Researcher: The target is a DUF3263 domain-containing protein from Actinomycetes.

Target sequence: MSAQTATFRGMGTMGVLGVRDHMMLQLEDTWWKYARAKETVVRERFAMSPTRYYQAVNVLIDRPEALAAYPLLVRRLRRLRDERRRQRAAAR

Starting minibinder sequence: MKEEIKRYARIQAEIAENFVKELESSGSKYAKEARSQLKEIKKLLEKILSADDDDDEDDVEKLLDKLSARIFKVFELVDEAEQ

Predicted complex (target, then binder):
């Protein structure tokens, strides 16, 4: 809603995703294509452990703005997360 | 699925352009390099958009990969400017 309203008001309004949000989504979408180790970029750019990084990605993909900008990626990542949650629930 | 690739490329190039414009309006020392990257992004976008159904899909995907790498560089420049 809010991101779409800002888009209606023109190109002078920045999107609701920050540049680091875009970088995380780009890493998840295309990382293997650049032959750089994802863990190296996560450490150097985000100063995060893998655990913290993936927790941040999981929160990010729930934002409507992420779905709007990266629809195929976000739908795939949400599906994988939900499948893992169902597996953990079933193993209980 | 070249049409989905074209739509995605347009959205990503628009996002990159918006960030480049923001960087320029702030007077950042990174603005010239970001604009240079955007010029290459637009060249790659034009090649992707001009692909037709007879073009090899692997070649279009390689163009998308090059586009994404330059867009990521724009994001890195913006991130450095915000530090």
């Amino acid at each position: 809603m809010s991101a779409q309203t800002a888009t209606f008001r023109g190109m002078g309004t920045m999107g609701v995703l920050g540049v680091r949000d875009h970088m995380m989504l780009q890493l998840e979408d295309t990382w293997w294509k650049y032959a750089r180790a994802k863990e190296t970029v996560v450490r150097e750019r985000f100063a995060m452990s893998p655990t913290r990084y993936y927790q941040a990605v999981n929160v990010l993909i729930d934002r409507p703005e992420a779905l709007a900008a990266y629809p195929l990626l976000v739908r795939r990542l949400r599906r994988l997360r939900d499948e893992r949650r169902r597996q953990r629930a079933a193993a209980r | 699925m070249k049409e989905e690739i074209k739509r995605y490329a347009r959205i990503q190039a628009e996002i990159a352009e918006n960030f480049v414009k923001e960087l320029e309006s702030s007077g950042s020392k990174y603005a010239k390099e970001a604009r240079s990257q955007l010029k290459e992004i637009k060249k790659l976008l034009e090649k992707i958009l001009s692909a037709d159904d007879d073009d090899d899909e692997d070649d279009v995907e390689k163009l998308l990969d090059k586009l994404s790498a330059r867009i990521f560089k724009v994001f890195e420049l913006v991130d450095e400017a915000e530090q």

Modeller: All structures and binding outcomes here are computed predictions, not measurements.

Researcher: The first mutant changes the binder's Q to L at position 12 and F to W at position 19. Q12 hydrogen-bonds to target Q26, Y70 and the A69 backbone, while F19 rests on target V19 and H22. What happens?

Modeller: It is predicted to bind far more weakly than the starting design, with no reliable pose. Leucine cannot make glutamine's hydrogen bonds, and tryptophan may be too bulky here, so either could be responsible.

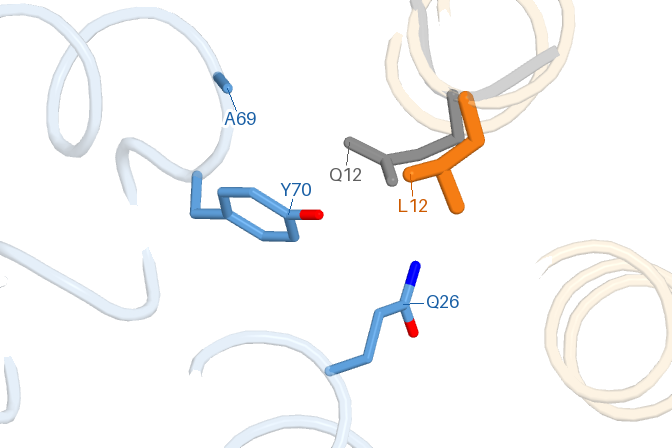
Q to L at position 12, overlaid on the earlier pose near target Q26, A69 and Y70, with the old side chain gray, the new one orange and target residues blue. Each close-up shows one of several predicted models, with close polar atoms joined by dashes; the description keeps to bonds found in a majority of the models.

Researcher: What about F to G at position 75 and D to N at position 79? Binder F75 lies against target V19, H22, M23 and Q26. D79 touches target M23 and forms salt bridges with R20 and R45.

Modeller: The calculation strongly disfavors this mutant and finds no dependable placement. Glycine removes the ring and tends to loosen helices, while asparagine removes the charge facing the arginines. Both plausibly hurt.

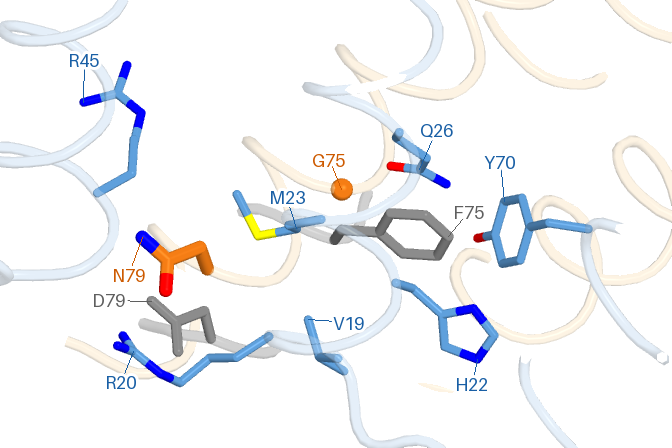
F to G at position 75 and D to N at position 79, with target V19, R20, H22, M23, Q26 and R45.

Researcher: Take V to F at position 78, where the binder touches target V19, with D to I at position 79, the partner of target R20 and R45.

Modeller: That underperforms badly in silico, leaving the pose uncertain. Isoleucine cannot form salt bridges, and phenylalanine may crowd a spot that accommodates valine.

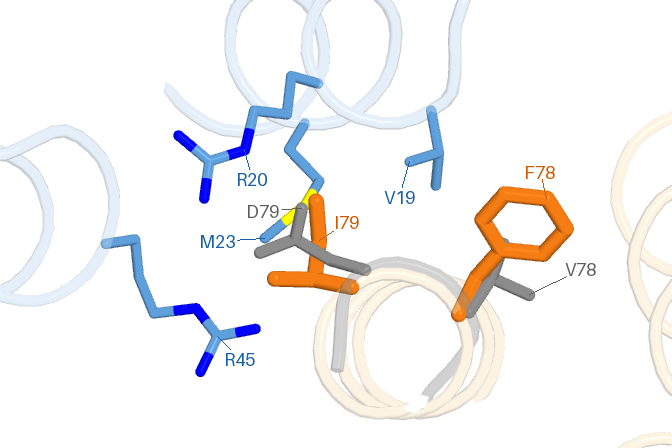
V to F at position 78 and D to I at position 79, overlaid on the earlier pose near target V19, R20, M23 and R45.

Researcher: And F to E at position 75 with E to Q at position 76? The binder's ring covers target V19 and M23, and E76 pairs with target R36 while leaning on R45.

Modeller: The pair is computed to be very unfavorable, and no convincing complex emerges. Putting a charge against a greasy patch is probably costly, and glutamine also forfeits the salt bridge.

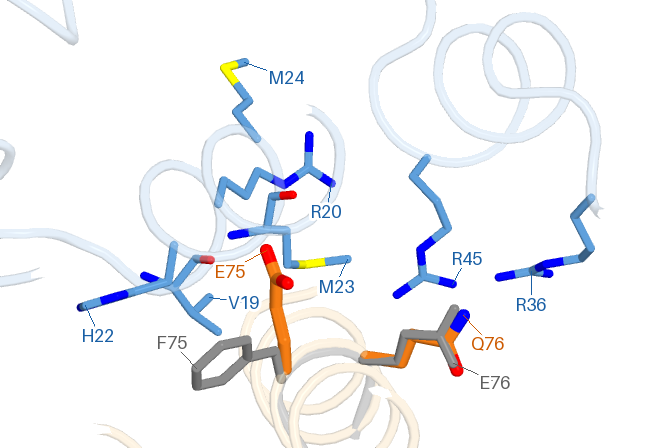
F to E at position 75 and E to Q at position 76, overlaid on the earlier pose near target V19, M23, R36 and R45.

Researcher: How about E to Q at position 22 and I to Y at position 71? Binder E22 has no steady target contact, and I71 only grazes target Q26.

Modeller: Predicted binding is weaker, and the pose is unreliable. The old contacts do not explain why.

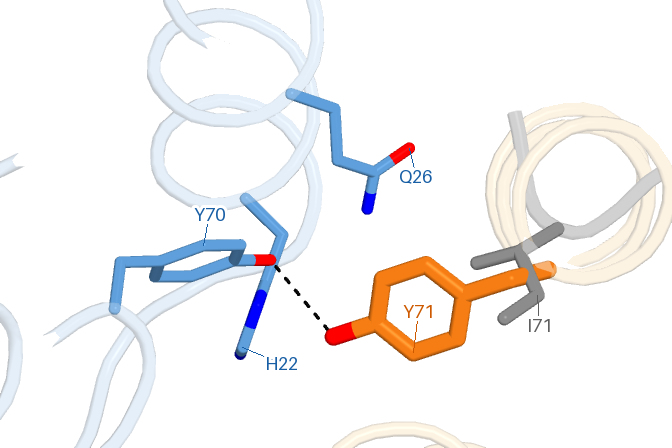
I to Y at position 71, with target H22, Q26 and Y70.

Researcher: Consider Y to R at position 8 and F to W at position 72. Binder Y8 hydrogen-bonds to target D29 and rests on Y70, while F72 touches target M23 and Q26.

Modeller: This mutant is predicted to bind more tightly and becomes the running best. R8 forms a salt bridge with target D29. W72 keeps the old contacts and extends to target L27 and V41, and binder E4 now touches target L72. Charge pairing and broader hydrophobic coverage could both help, though their shares are unknown.

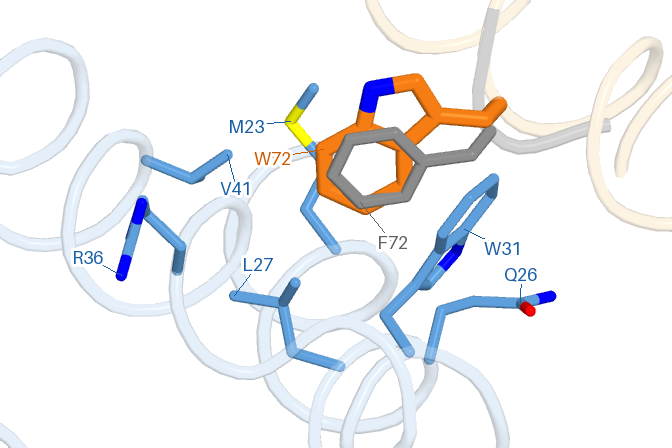
F to W at position 72, with target M23, Q26, L27 and V41.

Researcher: On that background, what of F to Q at position 75 and D to Q at position 79? The binder's ring spans target V19, H22, M23 and Q26, and the aspartate pairs with target R20 and R45.

Modeller: It underperforms the running best in silico. The pose shifts, with Q75 touching target V19 and M23 and hydrogen-bonding to Q26, and Q79 touching target M23 and hydrogen-bonding to R45. Binder E76 also loses a salt bridge to R45. Neutral hydrogen bonds seem a poor exchange for the ring and the charge pairs.

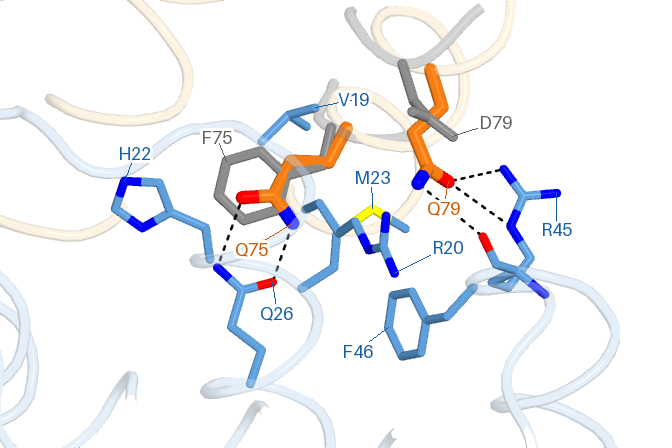
F to Q at position 75 and D to Q at position 79, with target V19, R20, H22, M23, Q26 and R45.

Researcher: Next is E to N at position 14, which has no steady target contact, with E to D at position 76, which pairs with target R45.

Modeller: The calculation disfavors it. Binder N14 still makes no lasting contact and D76 keeps the salt bridge, so the contacts offer no explanation. Both new residues are poorer helix formers than glutamate, which may matter.

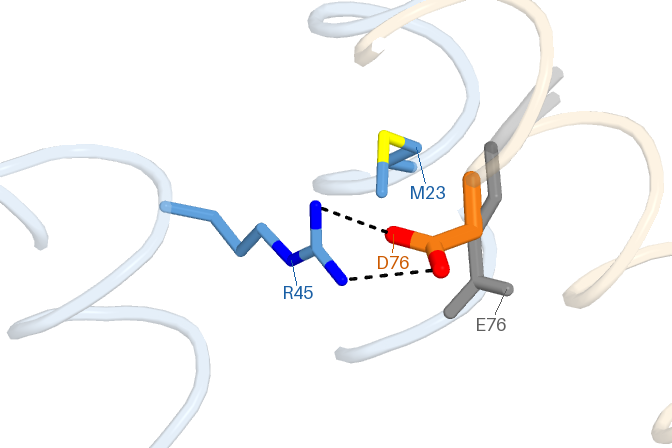
E to D at position 76, with target M23 and R45.

Researcher: What about Q to I at position 12 and F to L at position 75? Binder Q12 hydrogen-bonds to target Q26, A69 and Y70, and F75 covers the patch around target M23.

Modeller: This one is expected to bind more weakly. I12 merely brushes target Q26, and L75 keeps target V19, H22 and M23 but not Q26. Binder R8 gains a hydrogen bond to the target's D29 backbone, apparently too little to offset those losses.

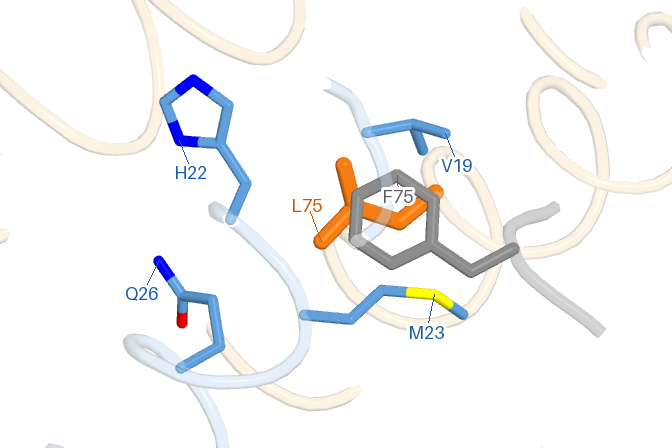
F to L at position 75, with target V19, H22, M23 and Q26.

Researcher: Suppose I to T at position 11, where the binder rests on target A69, accompanies F to G at position 75, over target V19, H22, M23 and Q26.

Modeller: The result is computed to be highly unfavorable, without a trustworthy pose. Both mutants with G75 fare this way, which suggests the missing ring matters, though neither isolates it.

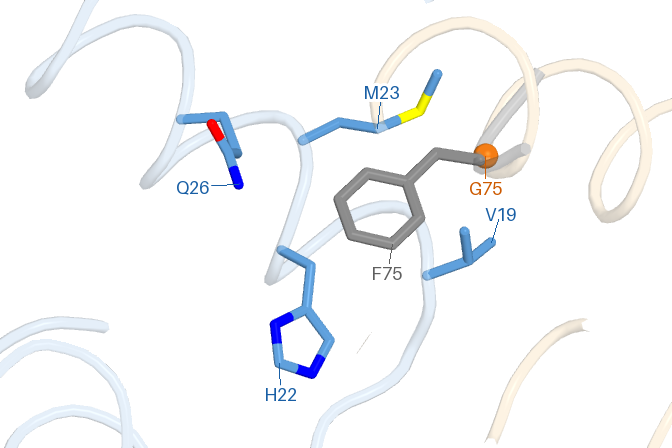
F to G at position 75, overlaid on the earlier pose near target V19, H22, M23 and Q26.

Researcher: And I to F at position 11 with Q to T at position 83? Binder I11 touches target A69, and Q83 hardly reaches target R20.

Modeller: Weaker binding is predicted. The new residues keep those same contacts, but the pose shifts and binder W72 loses target Q26. The larger side chain at 11 may nudge the binder out of position without finding a new partner.

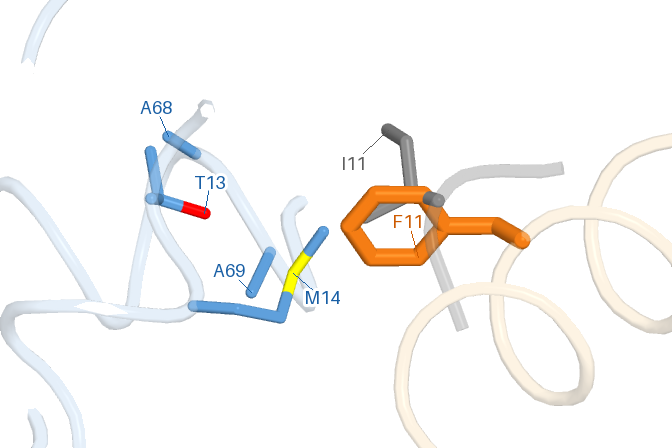
I to F at position 11, with target T13, M14, A68 and A69.

Researcher: Then there is W to I at position 72 with F to Y at position 75. Binder W72 contacts target M23, Q26, L27 and V41, next to F75 on V19, H22, M23 and Q26.

Modeller: It is heavily disfavored by the calculation, and its placement is unresolved. Isoleucine probably cannot span the surface tryptophan covers. Tyrosine's hydroxyl might also fit poorly, but its effect cannot be separated.

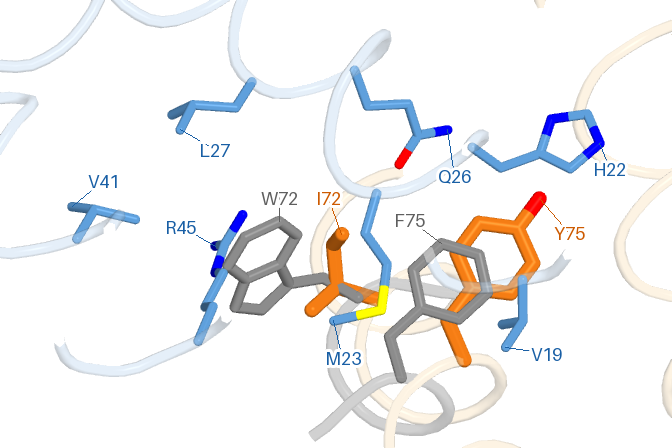
W to I at position 72 and F to Y at position 75, with target V19, H22, M23, Q26, L27 and V41.

Researcher: How does I to R at position 11 fare with F to W at position 75? Binder I11 rests on target A69, and F75 on target V19, H22, M23 and Q26.

Modeller: It outperforms in silico, so both replacements enter the running best. R11 lies along target A69 and P71 and hydrogen-bonds to the A69 backbone. W75 covers target V19, H22 and M23 and hydrogen-bonds to Q26. That glutamine also gains a bond to the binder's S68 backbone, while losing one to binder Q12. Each new side chain offers both a packing surface and a hydrogen-bond donor, which may explain the gain.

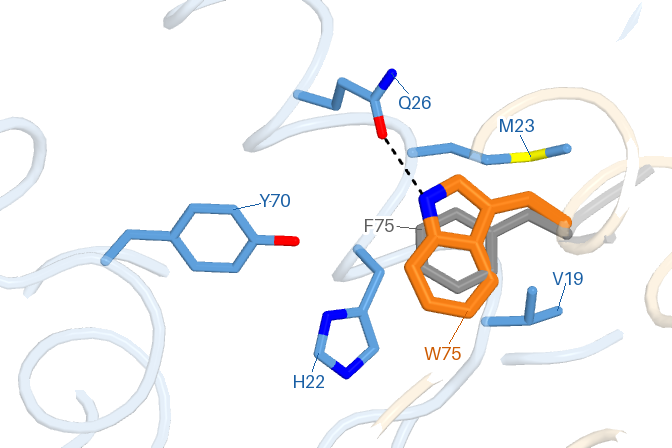
F to W at position 75, with the old binder overlaid on the new pose near target V19, H22, M23 and Q26.

Researcher: What about S to E at position 68 and W to E at position 72? The binder's S68 backbone bonds to target Q26, and W72 covers target M23, Q26, L27 and V41.

Modeller: Much weaker binding is predicted, with no credible pose. Glutamate at 72 would face largely nonpolar surface, and at 68 it may be repelled by target D29.

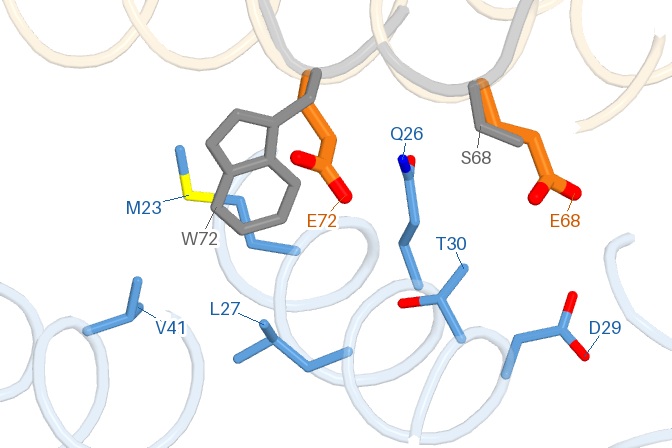
S to E at position 68 and W to E at position 72, overlaid on the earlier pose near target M23, Q26, L27, D29 and V41.

Researcher: Take L to N at position 67, which has no steady target contact, and E to W at position 76, which forms a salt bridge with target R45.

Modeller: The calculation favors this mutant, and it becomes the running best. Binder N67 stays out of steady contact. W76 packs against target M23 and R45, with a backbone hydrogen bond to R45, and binder E80 now leans on that arginine too. With binder D79 and E80 still supplying charge, a ring may be more useful here than another acid, although a contribution from N67 cannot be excluded.

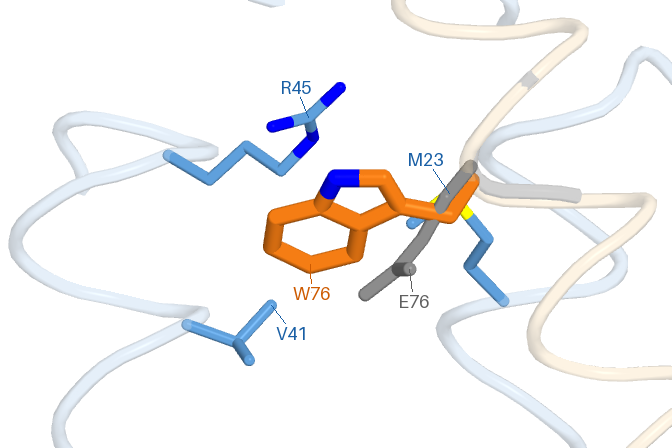
E to W at position 76, with target M23, V41 and R45.

Researcher: And W to N at position 72 with E to Q at position 80? The binder's W72 reaches target M23, Q26, L27 and V41, while E80 pairs with target R45.

Modeller: It underperforms severely in silico, and no pose is well supported. Every mutant with a nonaromatic residue at 72 suffers a large loss, which points to the ring, but removing the charge at 80 could add to it.

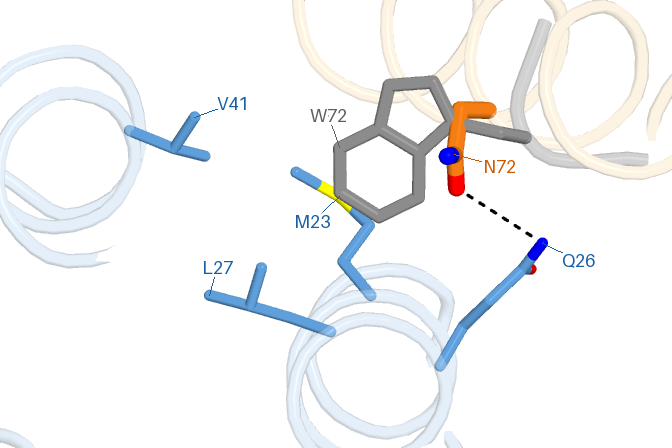
W to N at position 72, with target M23, Q26, L27 and V41.

Researcher: What of Q to E at position 12 and V to P at position 78? Binder Q12 rests on and hydrogen-bonds to target Y70, and V78 touches target V19.

Modeller: These are computed to be very unfavorable together, with no settled pose. Proline probably disrupts the binder's third helix, and glutamate loses the amide's ability to donate hydrogen bonds.

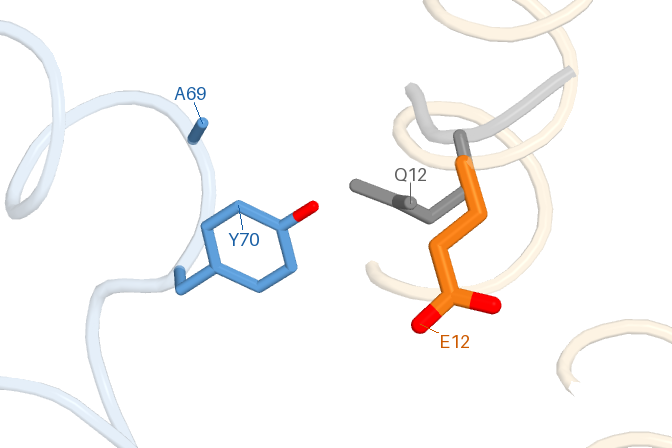
Q to E at position 12, overlaid on the earlier pose near target A69 and Y70.

Researcher: How about R to K at position 8 and E to D at position 80? These binder residues form salt bridges with target D29 and R45, respectively.

Modeller: Predicted binding is about the same, so the running best stands. Both salt bridges survive, which probably explains the tolerance. Binder W76 gains target V41 but loses its backbone bond to R45, and binder Q12 loses target Y70.

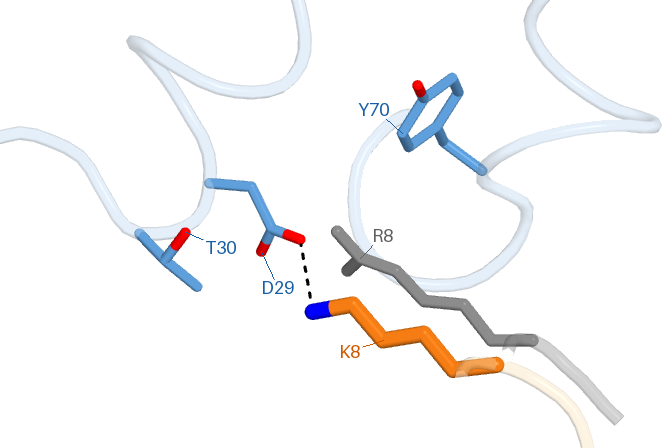
R to K at position 8, with target D29, T30 and Y70.

Researcher: Which design is best overall?

Modeller: It is the one carrying R8, R11, N67, W72, W75 and W76. It is predicted to bind far more tightly than the starting design, with a confidently modelled interface.

Final sequence: MKEEIKRRARRQAEIAENFVKELESSGSKYAKEARSQLKEIKKLLEKILSADDDDDEDDVEKLLDKNSARIWKVWWLVDEAEQ

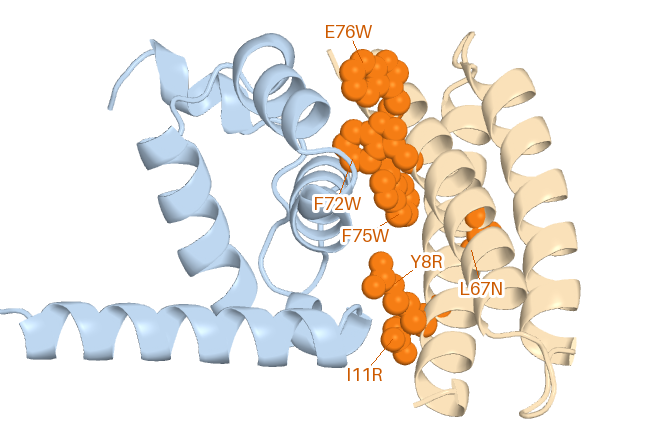
The whole final complex, with the target pale blue, the binder pale orange and side chains that differ from the start as orange spheres.

Researcher: What does this target want from a binder?

Modeller: The predictions favor large aromatic side chains on the binder's third helix, with tryptophans at 72, 75 and 76 surrounding target M23 and reaching V19, H22, Q26, L27, V41 and R45. Complementary charges flank them: acids at binder 79 and 80 for target R20 and R45, acids at 61 and 65 for target K33, and arginine or lysine at 8 for target D29.

On the first helix, the favored design has R11 and Q12 hydrogen-bonding to target A69 and Y70, with I15 and F19 against target H22. Because the replacements come in pairs, individual preferences remain inferences. The calculations argue against nonaromatic residues at binder 72 or 75, removing the charge at 79, replacing Q12, and putting glycine or proline in the contacting stretch of the third helix.